Designing a nanobody against a cupin domain protein

The target, a cupin domain protein from Eubacteriales, presents a surface where acidic and basic side chains lie among hydrophobic ones. A binder must cover nonpolar surface while compensating the polar groups it strips of water. All structures and changes in binding described here are computed, not measured.

Target sequence: MYRRQEDIRVRNVEHLKDGDGTLTFYDWLLPEEAPGHGKVFSKLVIPKGCSIGYHEHDGEFETYYVLSGEALVNDNGKELILHPGDMHMCQSGAGHGVRNEKEEDLVMMIMILHELSEQDKGSNQE

Starting nanobody sequence: QVQLQESGGGLVQAGGSLRLSCAASGSTSGIEYMGWYRQAPGKQREFVAISGSTRNVPAGSVKGRFTISRDNAKNTVYLQMNSLEPEDTAVYYCNVFIIYPDYWGQGTQVTVSA

In silico complex, binder last:
């Protein structure tokens, strides 16, 4: 399968994870196109002063790959600056957030994938 | 927050049918997909079917026997299970995704006797 740019689903999301501003998602895959493997497969545009608020992942992990601009990442309480070609991954059980403090748009490819976690290997035994 | 209510499980003979339902209530705007997973004793939880924005997809192991459908007016997903086999015995979980977090039902038992 393939998808042309004009057929990509576009979503505007305000205050994601209590972050600032409006972010634009370009979903190059939908969850039903990778069924059971993950839930977010997108190009993400973060304008000046916008952010994804700090949040945690459980049973999943999230990757960022910077295409253009500059990312100020809070990686489990440690600040990092990422440039085009750099990557970041937030593991299950950790937290992260990201902010664009520059004039240029921050553009990243992002994925949230399901982990073969202790929950996936064991019973859900509450 | 979203509440999920599952129903339709039970005991059935091999070759029989069951229809599972899961109704979502509460803050249901923005649901991305609804789906079903199952977990047999001593096994990992496995994907059964997903009803997404563009299409419905069953897992390969149940394709042709199980059909997922959704009633958007009721925010309810259904799993029609036909030609049931003892290997289908499991707890079946409803799953609903709104950007964050995922929501899971408590599960409904399906038992298929020989």
């Amino acid at each position: 399968m393939y998808r042309r740019q004009e057929d990509i689903r576009v979503r505007n999301v305000e205050h994601l994870k209590d972050g600032d501003g409006t972010l634009t998602f370009y979903d190059w895959l939908l969850p039903e196109e990778a069924p059971g493997h993950g839930k977010v497969f997108s190009k993400l545009v973060i304008p000046k002063g916008c952010s994804i608020g700090y949040h945690e992942h459980d049973g999943e992990f999230e990757t960022y790959y910077v295409l253009s601009g500059e990312a100020l990442v809070n990686d489990n309480g440690k600040e990092l600056i990422l440039h085009p070609g750099d990557m970041h991954m937030c593991q299950s059980g950790a937290g992260h957030g990201v902010r664009n403090e520059k004039e240029e748009d921050l553009v990243m490819m992002i994925m949230i994938l399901h982990e073969l976690s202790e929950q996936d290997k064991g019973s859900n035994q509450e | 927050q979203v509440q999920l209510q599952e129903s339709g499980g039970g005991l059935v003979q091999a070759g029989g049918s069951l229809r599972l339902s899961c109704a979502a209530s509460g803050s249901t705007s923005g649901i991305e997909y609804m789906g079903w997973y199952r977990q047999a004793p001593g096994k990992q939880r496995e994907f059964v079917a997903i009803s997404g924005s563009t299409r419905n997809v069953p897992a390969g192991s149940v394709k042709g026997r199980f059909t997922i459908s959704r009633d958007n007016a009721k925010n309810t997903v259904y799993l029609q299970m036909n030609s049931l086999e003892p290997e289908d015995t499991a707890v079946y979980y409803c799953n609903v995704f709104i950007i964050y977090p995922d929501y899971w039902g408590q599960g409904t038992q399906v038992t298929v006797s020989a």

Residues are numbered sequentially along each chain, not by an antibody scheme. Each trial edits the working design, the best so far. Initially this is the starting nanobody, which has no reliably modelled placement on the target.

1. Binder Glu32 to Leu removes a charge from CDR1, where no contacts can yet be assigned. The variant ranks lower. Its placement is also uncertain, so the model offers no explanation.

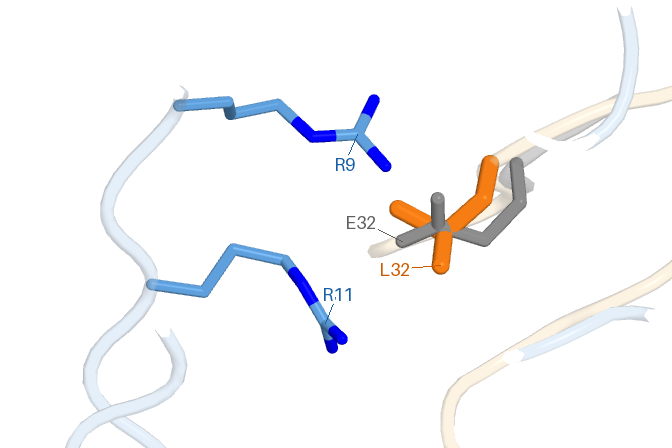
Binder Glu32 to Leu is shown with target Arg9 and Arg11, with the old side chain gray, the new one orange and target residues blue. Here and below, any dashes link polar atoms that lie close in one sampled model; some don't hold up in repeat predictions, and the text doesn't count them.

2. Binder Tyr33 to Asn in CDR1 accompanies Gly52 to Glu and Arg55 to Tyr in CDR2, all without known partners. The combination is predicted to be harmful. No dependable binding geometry emerges to show why.

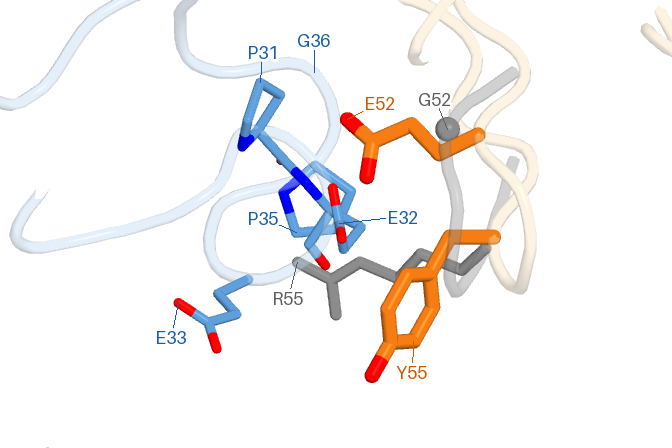
Arg55 to Tyr and Gly52 to Glu appear near target Pro31, Glu32 and Glu33, with the old binder laid onto the new pose.

3. Binder Gly52 to Arg and Arg55 to Tyr move a positive charge along CDR2, while Asp102 to Glu lengthens a CDR3 acid. A weaker binder is expected. Contacts remain undefined before and after.

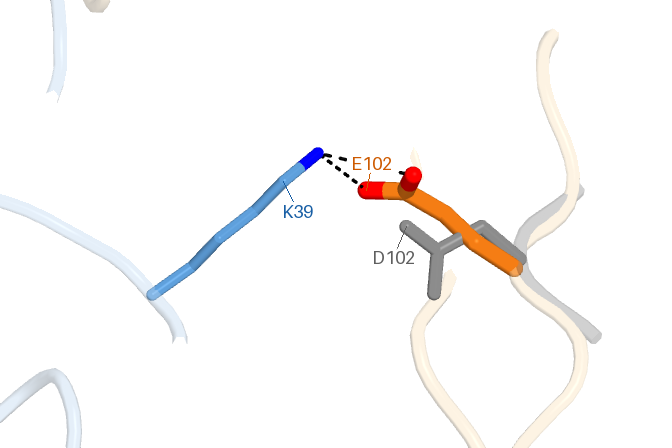
Asp102 to Glu is shown with target Lys39, the old binder overlaid on the new pose.

4. Binder Glu32 to Met, Gly52 to Asp and Ile99 to Asn alter every CDR, still without established contacts. This variant ranks lower, and it too cannot be placed with confidence. The starting sequence remains the working design.

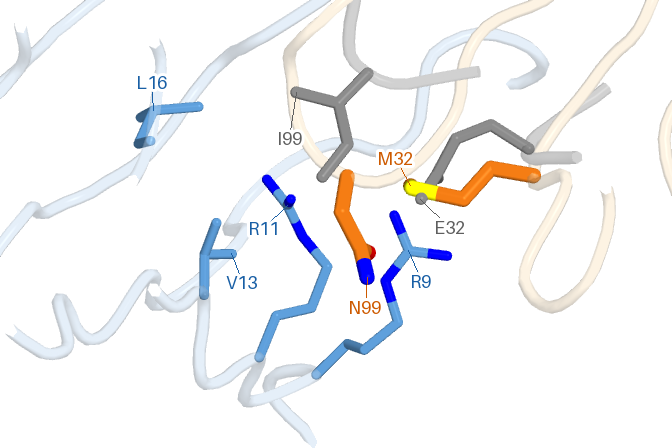
Binder Glu32 to Met and Ile99 to Asn are drawn with target Arg9, Arg11, Val13 and Leu16.

5. Binder Ile50 to Leu, Ser53 to Thr and Arg55 to Lys are conservative edits in the unplaced CDR2. The modelled interface improves, and all three carry forward. A credible complex appears: Leu50 and Lys55 rest against target Glu32, while Thr53 hydrogen-bonds to it through backbone and side chain. The loop seems to cradle this helical glutamate, though no single edit can be credited.

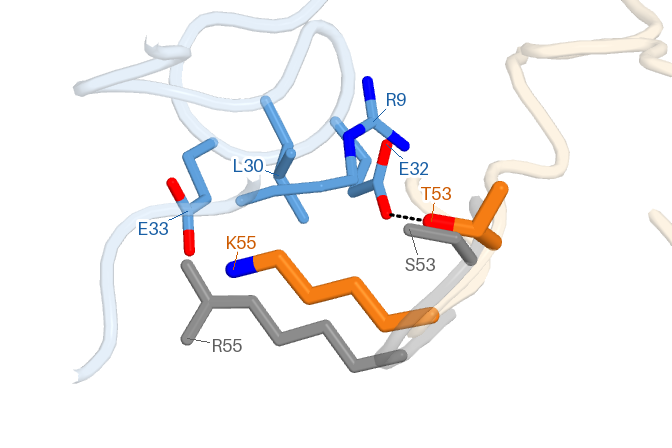
Ser53 to Thr and Arg55 to Lys are shown with target Arg9, Leu30, Glu32 and Glu33.

6. Binder Thr53 to Arg and Lys55 to Arg replace partners of target Glu32, and Pro101 to Met replaces a CDR3 residue that grazes target Lys17. Together they are expected to enhance affinity, and they enter the working design. Arg55 reaches target Glu33 as well as Glu32, while Met101 only brushes Lys17. Arg53 keeps the backbone bond but loses the side-chain bond and approaches the like charge of target Arg9. Binder Leu50 and Tyr100 gain target Pro31 and Val40, respectively, as Ile99 leaves target Arg11. The added packing may outweigh these costs.

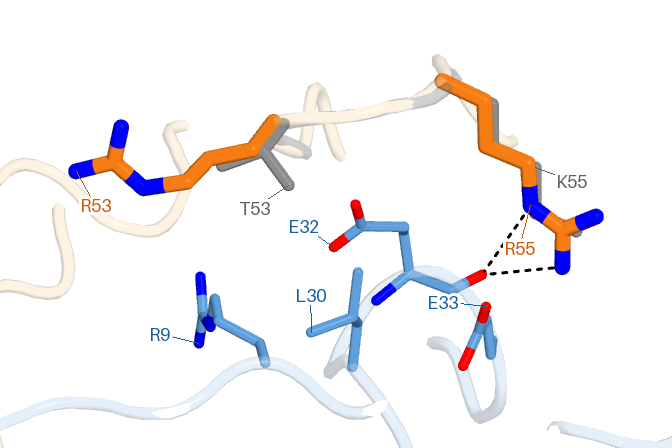
Thr53 to Arg and Lys55 to Arg appear beside target Arg9, Leu30, Glu32 and Glu33.

7. Binder Tyr33 to Val shortens a side chain lying against target Pro31 and Lys39. The edit is expected to reduce affinity. Valine reaches only Pro31, and binder Leu50, Thr54 and Val57 lose contacts at target Pro31 and Glu32, although binder Ser61 gains a hydrogen bond to target Gln119. The ring probably both spans the gap to Lys39 and braces CDR2.

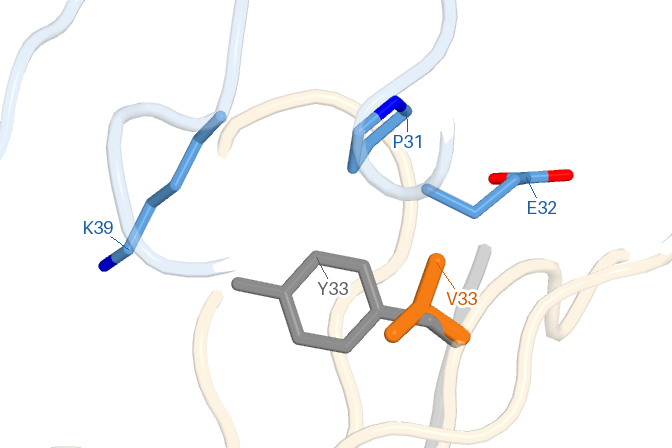
Tyr33 to Val is shown with target Pro31, Glu32 and Lys39.

8. Binder Gly52 to Ile, Phe97 to Tyr and Tyr100 to Phe come together. Gly52 skims target Glu32, and Phe97 lies on target Lys39 and Val40. Tyr100 covers target Leu16, Phe25, Val40 and Ile112 and hydrogen-bonds to target Lys17 and Glu62. The variant ranks far lower and can no longer be placed reliably. Crowding at position 52, an added hydroxyl at 97 or a missing one at 100 could each contribute.

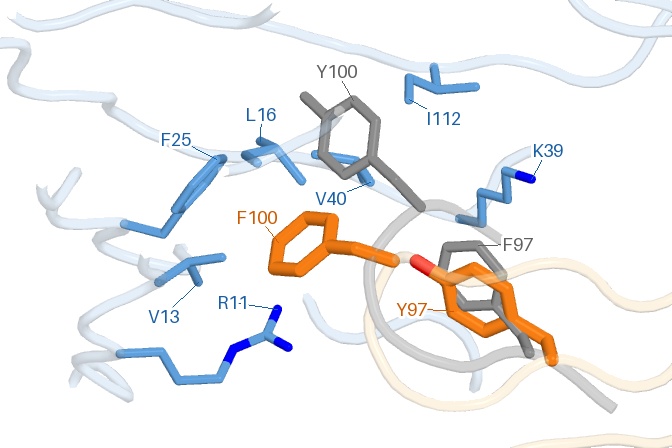
Tyr100 to Phe and Phe97 to Tyr are drawn with target residues including Leu16, Phe25, Lys39 and Val40.

9. Binder Arg53 to Thr reverts a residue that sits near target Arg9 and bonds to target Glu32 through its backbone. This is predicted to be helpful and is kept. The side-chain hydrogen bond to Glu32 returns, the like-charge pairing disappears, and binder Ile99 gains target Phe25. A small neutral hydroxyl apparently fits between opposite target charges, so trial 6 probably gained despite Arg53.

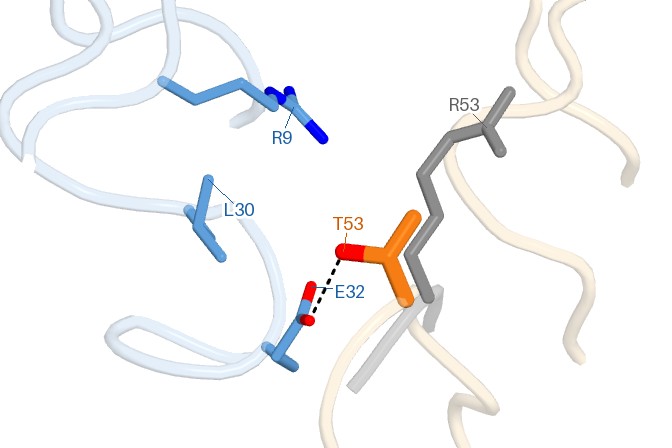
Arg53 to Thr is shown with target Arg9, Leu30 and Glu32.

10. Binder Val57 to Lys puts a charge on a CDR2 residue touching target Glu32 and Pro35. A much weaker binder is expected. Lysine retains only Pro35 and forms no salt bridge, while binder Arg55 loses its hydrogen bond to the target Glu32 backbone. Compact nonpolar packing seems more useful here than a nominally complementary charge.

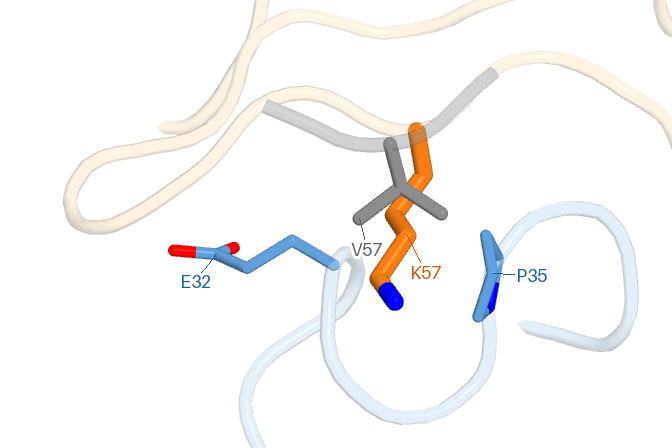
Val57 to Lys appears with target Glu32 and Pro35.

11. Binder Met101 to Asp places an acid where methionine now leans on target Lys17. The ranking is essentially unchanged, and Met101 stays. Aspartate forms a salt bridge with Lys17, while binder Ile99 loses target Phe25. The ion pair may only repay the lost packing and the cost of shedding water.

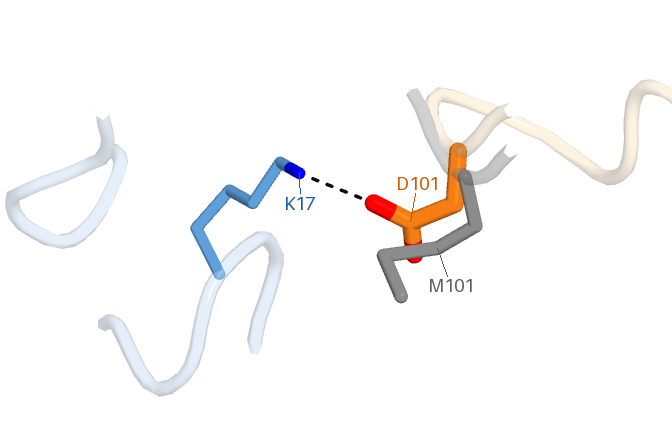
Met101 to Asp is shown with target Lys17.

12. Binder Tyr33 to Lys, Thr54 to Trp and Arg55 to Leu replace the ring on target Pro31 and Lys39 and the residues at 54 and 55 that hydrogen-bond to target Glu32. The modelled interface deteriorates. Lys33 misses Lys39, and Leu55 keeps only packing on Glu32. Trp54 trades its side-chain bond to Glu32 for one to target Glu33 and packs against both. The polar losses and missing ring plausibly outweigh the new packing.

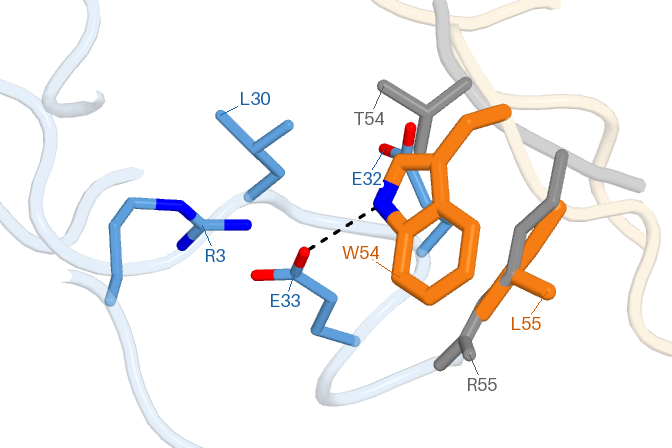
Thr54 to Trp and Arg55 to Leu are drawn with target Arg3, Leu30, Glu32 and Glu33.

13. Binder Tyr100 to Met removes the ring that covers the hydrophobic patch around target Leu16 and bonds to target Lys17 and Glu62. The edit is predicted to be harmful. Methionine still touches target Leu16, Phe25 and Val40 but makes no hydrogen bonds, suggesting that hydrophobic contact alone is insufficient.

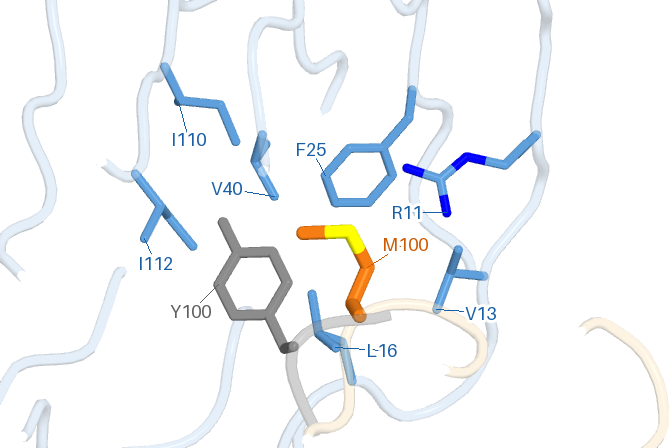
Tyr100 to Met is shown with target residues including Leu16, Phe25, Val40 and Ile112.

14. Binder Glu32 to Leu, Arg55 to Lys and Tyr100 to Asp replace, respectively, salt bridges to target Arg9 and Arg11, contacts with target Glu32 and Glu33, and the tyrosine's broad footprint. The variant ranks higher and becomes the working design. Leu32 lies against Arg11, Lys55 still touches both glutamates, and binder Thr53 gains a hydrogen bond to Arg9. Asp100 packs against target Leu16 and Lys17, keeps its backbone bond to Lys17 and adds a side-chain bond to that residue's backbone. These bonds may offset the losses, but the edits cannot be separated. Leu32 alone ranked lower in trial 1, so context seems to matter.

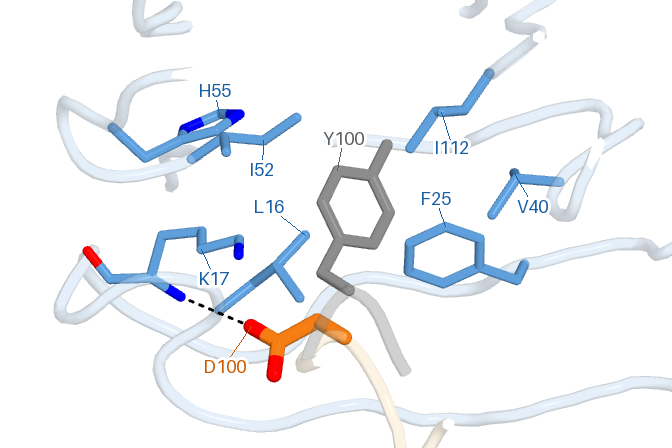
Tyr100 to Asp appears with target residues including Leu16, Lys17, Phe25 and Val40.

15. Binder Leu32 to Lys, Tyr33 to Trp and Asp100 to Glu alter residues touching target Arg11, Pro31 with Lys39, and Leu16 with Lys17, respectively. They are expected to reduce affinity sharply, and the placement becomes uncertain. Lysine may be repelled by the target arginines, and the larger side chains may fit poorly.

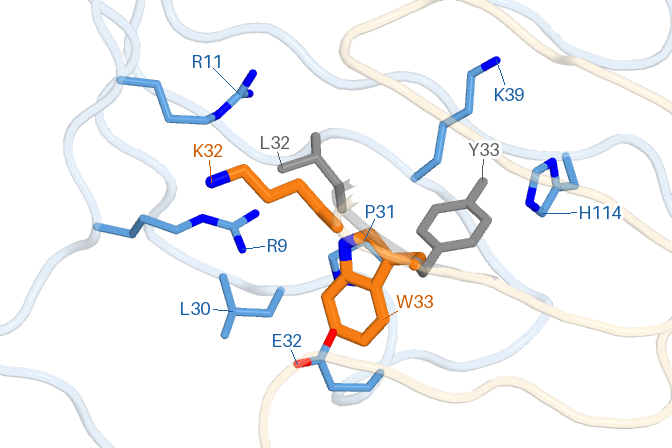
Tyr33 to Trp and Leu32 to Lys are laid onto the earlier pose, near target Arg9, Arg11, Pro31 and Lys39.

16. Binder Asp100 to Leu swaps the carboxylate bonded to the target Lys17 backbone for a similarly shaped nonpolar group. The modelled interface deteriorates greatly. Leucine touches target Leu16 and Phe25 and keeps its own backbone bond to Lys17, but the side-chain bond is gone. Tyrosine and aspartate each outrank a nonpolar replacement, which suggests that this position needs a hydrogen-bonding side chain.

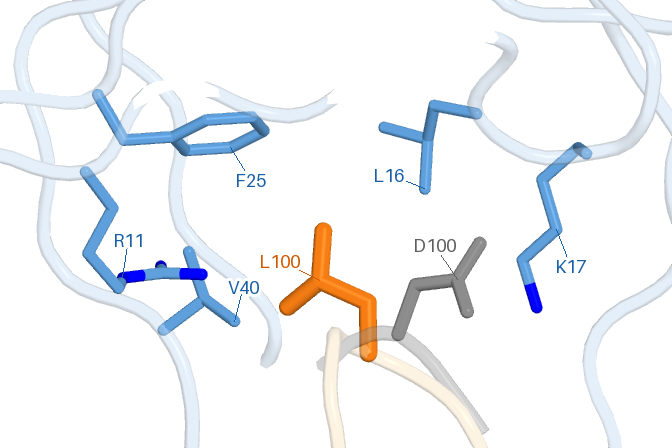
Asp100 to Leu is shown with target Arg11, Leu16, Lys17, Phe25 and Val40.

17. Binder Tyr33 to Met, Leu50 to Lys and Val57 to Ile change residues packed against target Pro31, Glu32, Pro35 and Lys39. The variant ranks far lower, with no trustworthy complex. Losing the ring or burying a lysine could be responsible, but neither is isolated.

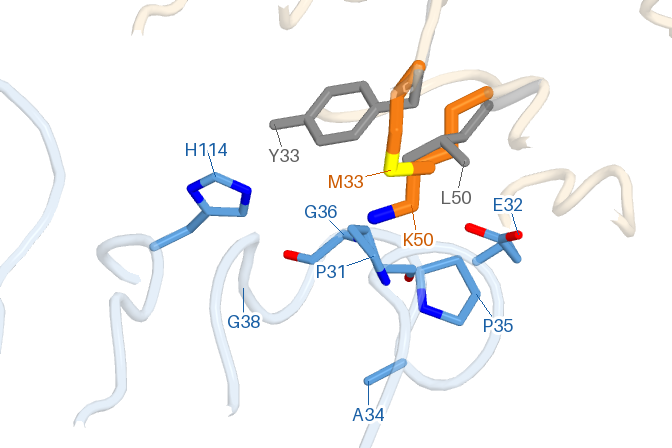
Leu50 to Lys and Tyr33 to Met are overlaid on the earlier pose, near target Pro31, Glu32 and Pro35.

18. Binder Thr53 to Tyr, Lys55 to Tyr and Asp102 to Trp introduce aromatic rings. Thr53 bonds to target Arg9 and Glu32, Lys55 touches target Glu32 and Glu33, and Asp102 pairs with target Lys39 despite nearby target Glu60. A far weaker binder is expected, and its placement is unresolved. Bulky rings probably cannot reproduce these polar contacts.

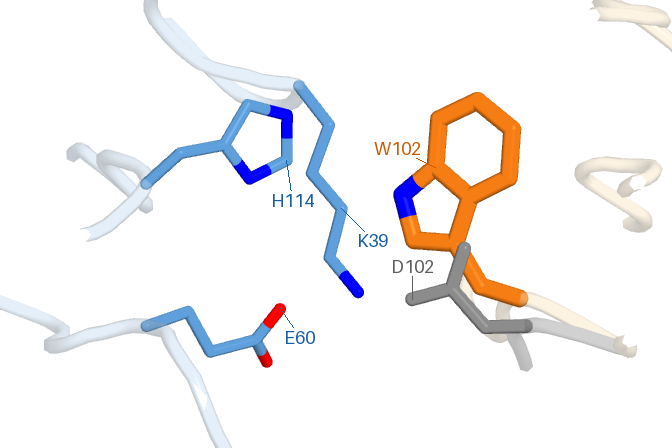
Asp102 to Trp is laid onto the earlier pose, beside target Lys39, Glu60 and His114.

The best design overall comes from trial 14. It carries Glu32 to Leu, Ile50 to Leu, Ser53 to Thr, Arg55 to Lys, Tyr100 to Asp and Pro101 to Met. It ranks far above the start, although its predicted interface is only moderately confident.

Final nanobody sequence: QVQLQESGGGLVQAGGSLRLSCAASGSTSGILYMGWYRQAPGKQREFVALSGTTKNVPAGSVKGRFTISRDNAKNTVYLQMNSLEPEDTAVYYCNVFIIDMDYWGQGTQVTVSA

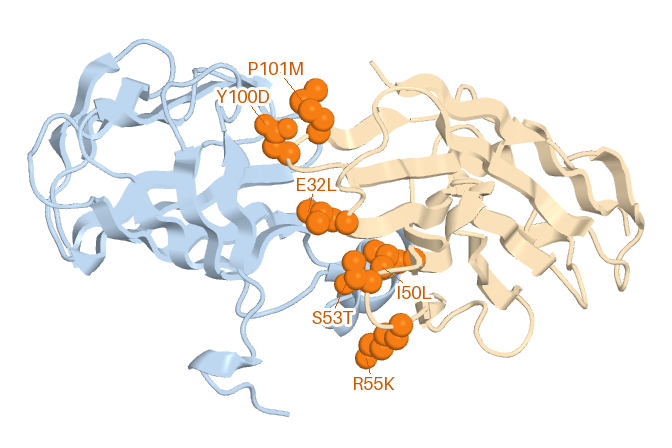
The final complex has the target in pale blue, the binder in pale orange and side chains differing from the start as orange spheres.

For this target, the predictions favor a CDR2 that surrounds target Glu32, with small hydroxyl side chains at binder positions 53 and 54, lysine or arginine at 55, and nonpolar residues at 50 and 57. They favor binder Tyr33 across target Pro31 and Lys39, and a hydrogen-bonding side chain at binder position 100 beside target Leu16 and Lys17. Binder Leu32 on target Arg11, Phe97 on target Lys39 and Val40, and Asp102 paired with Lys39 also contribute contacts, though their individual worth is unsettled. Binder position 101 accepts methionine or aspartate. The predictions argue against arginine at 53, lysine at 57, a small side chain at 33, a purely nonpolar one at 100, and assuming that an extra salt bridge must help.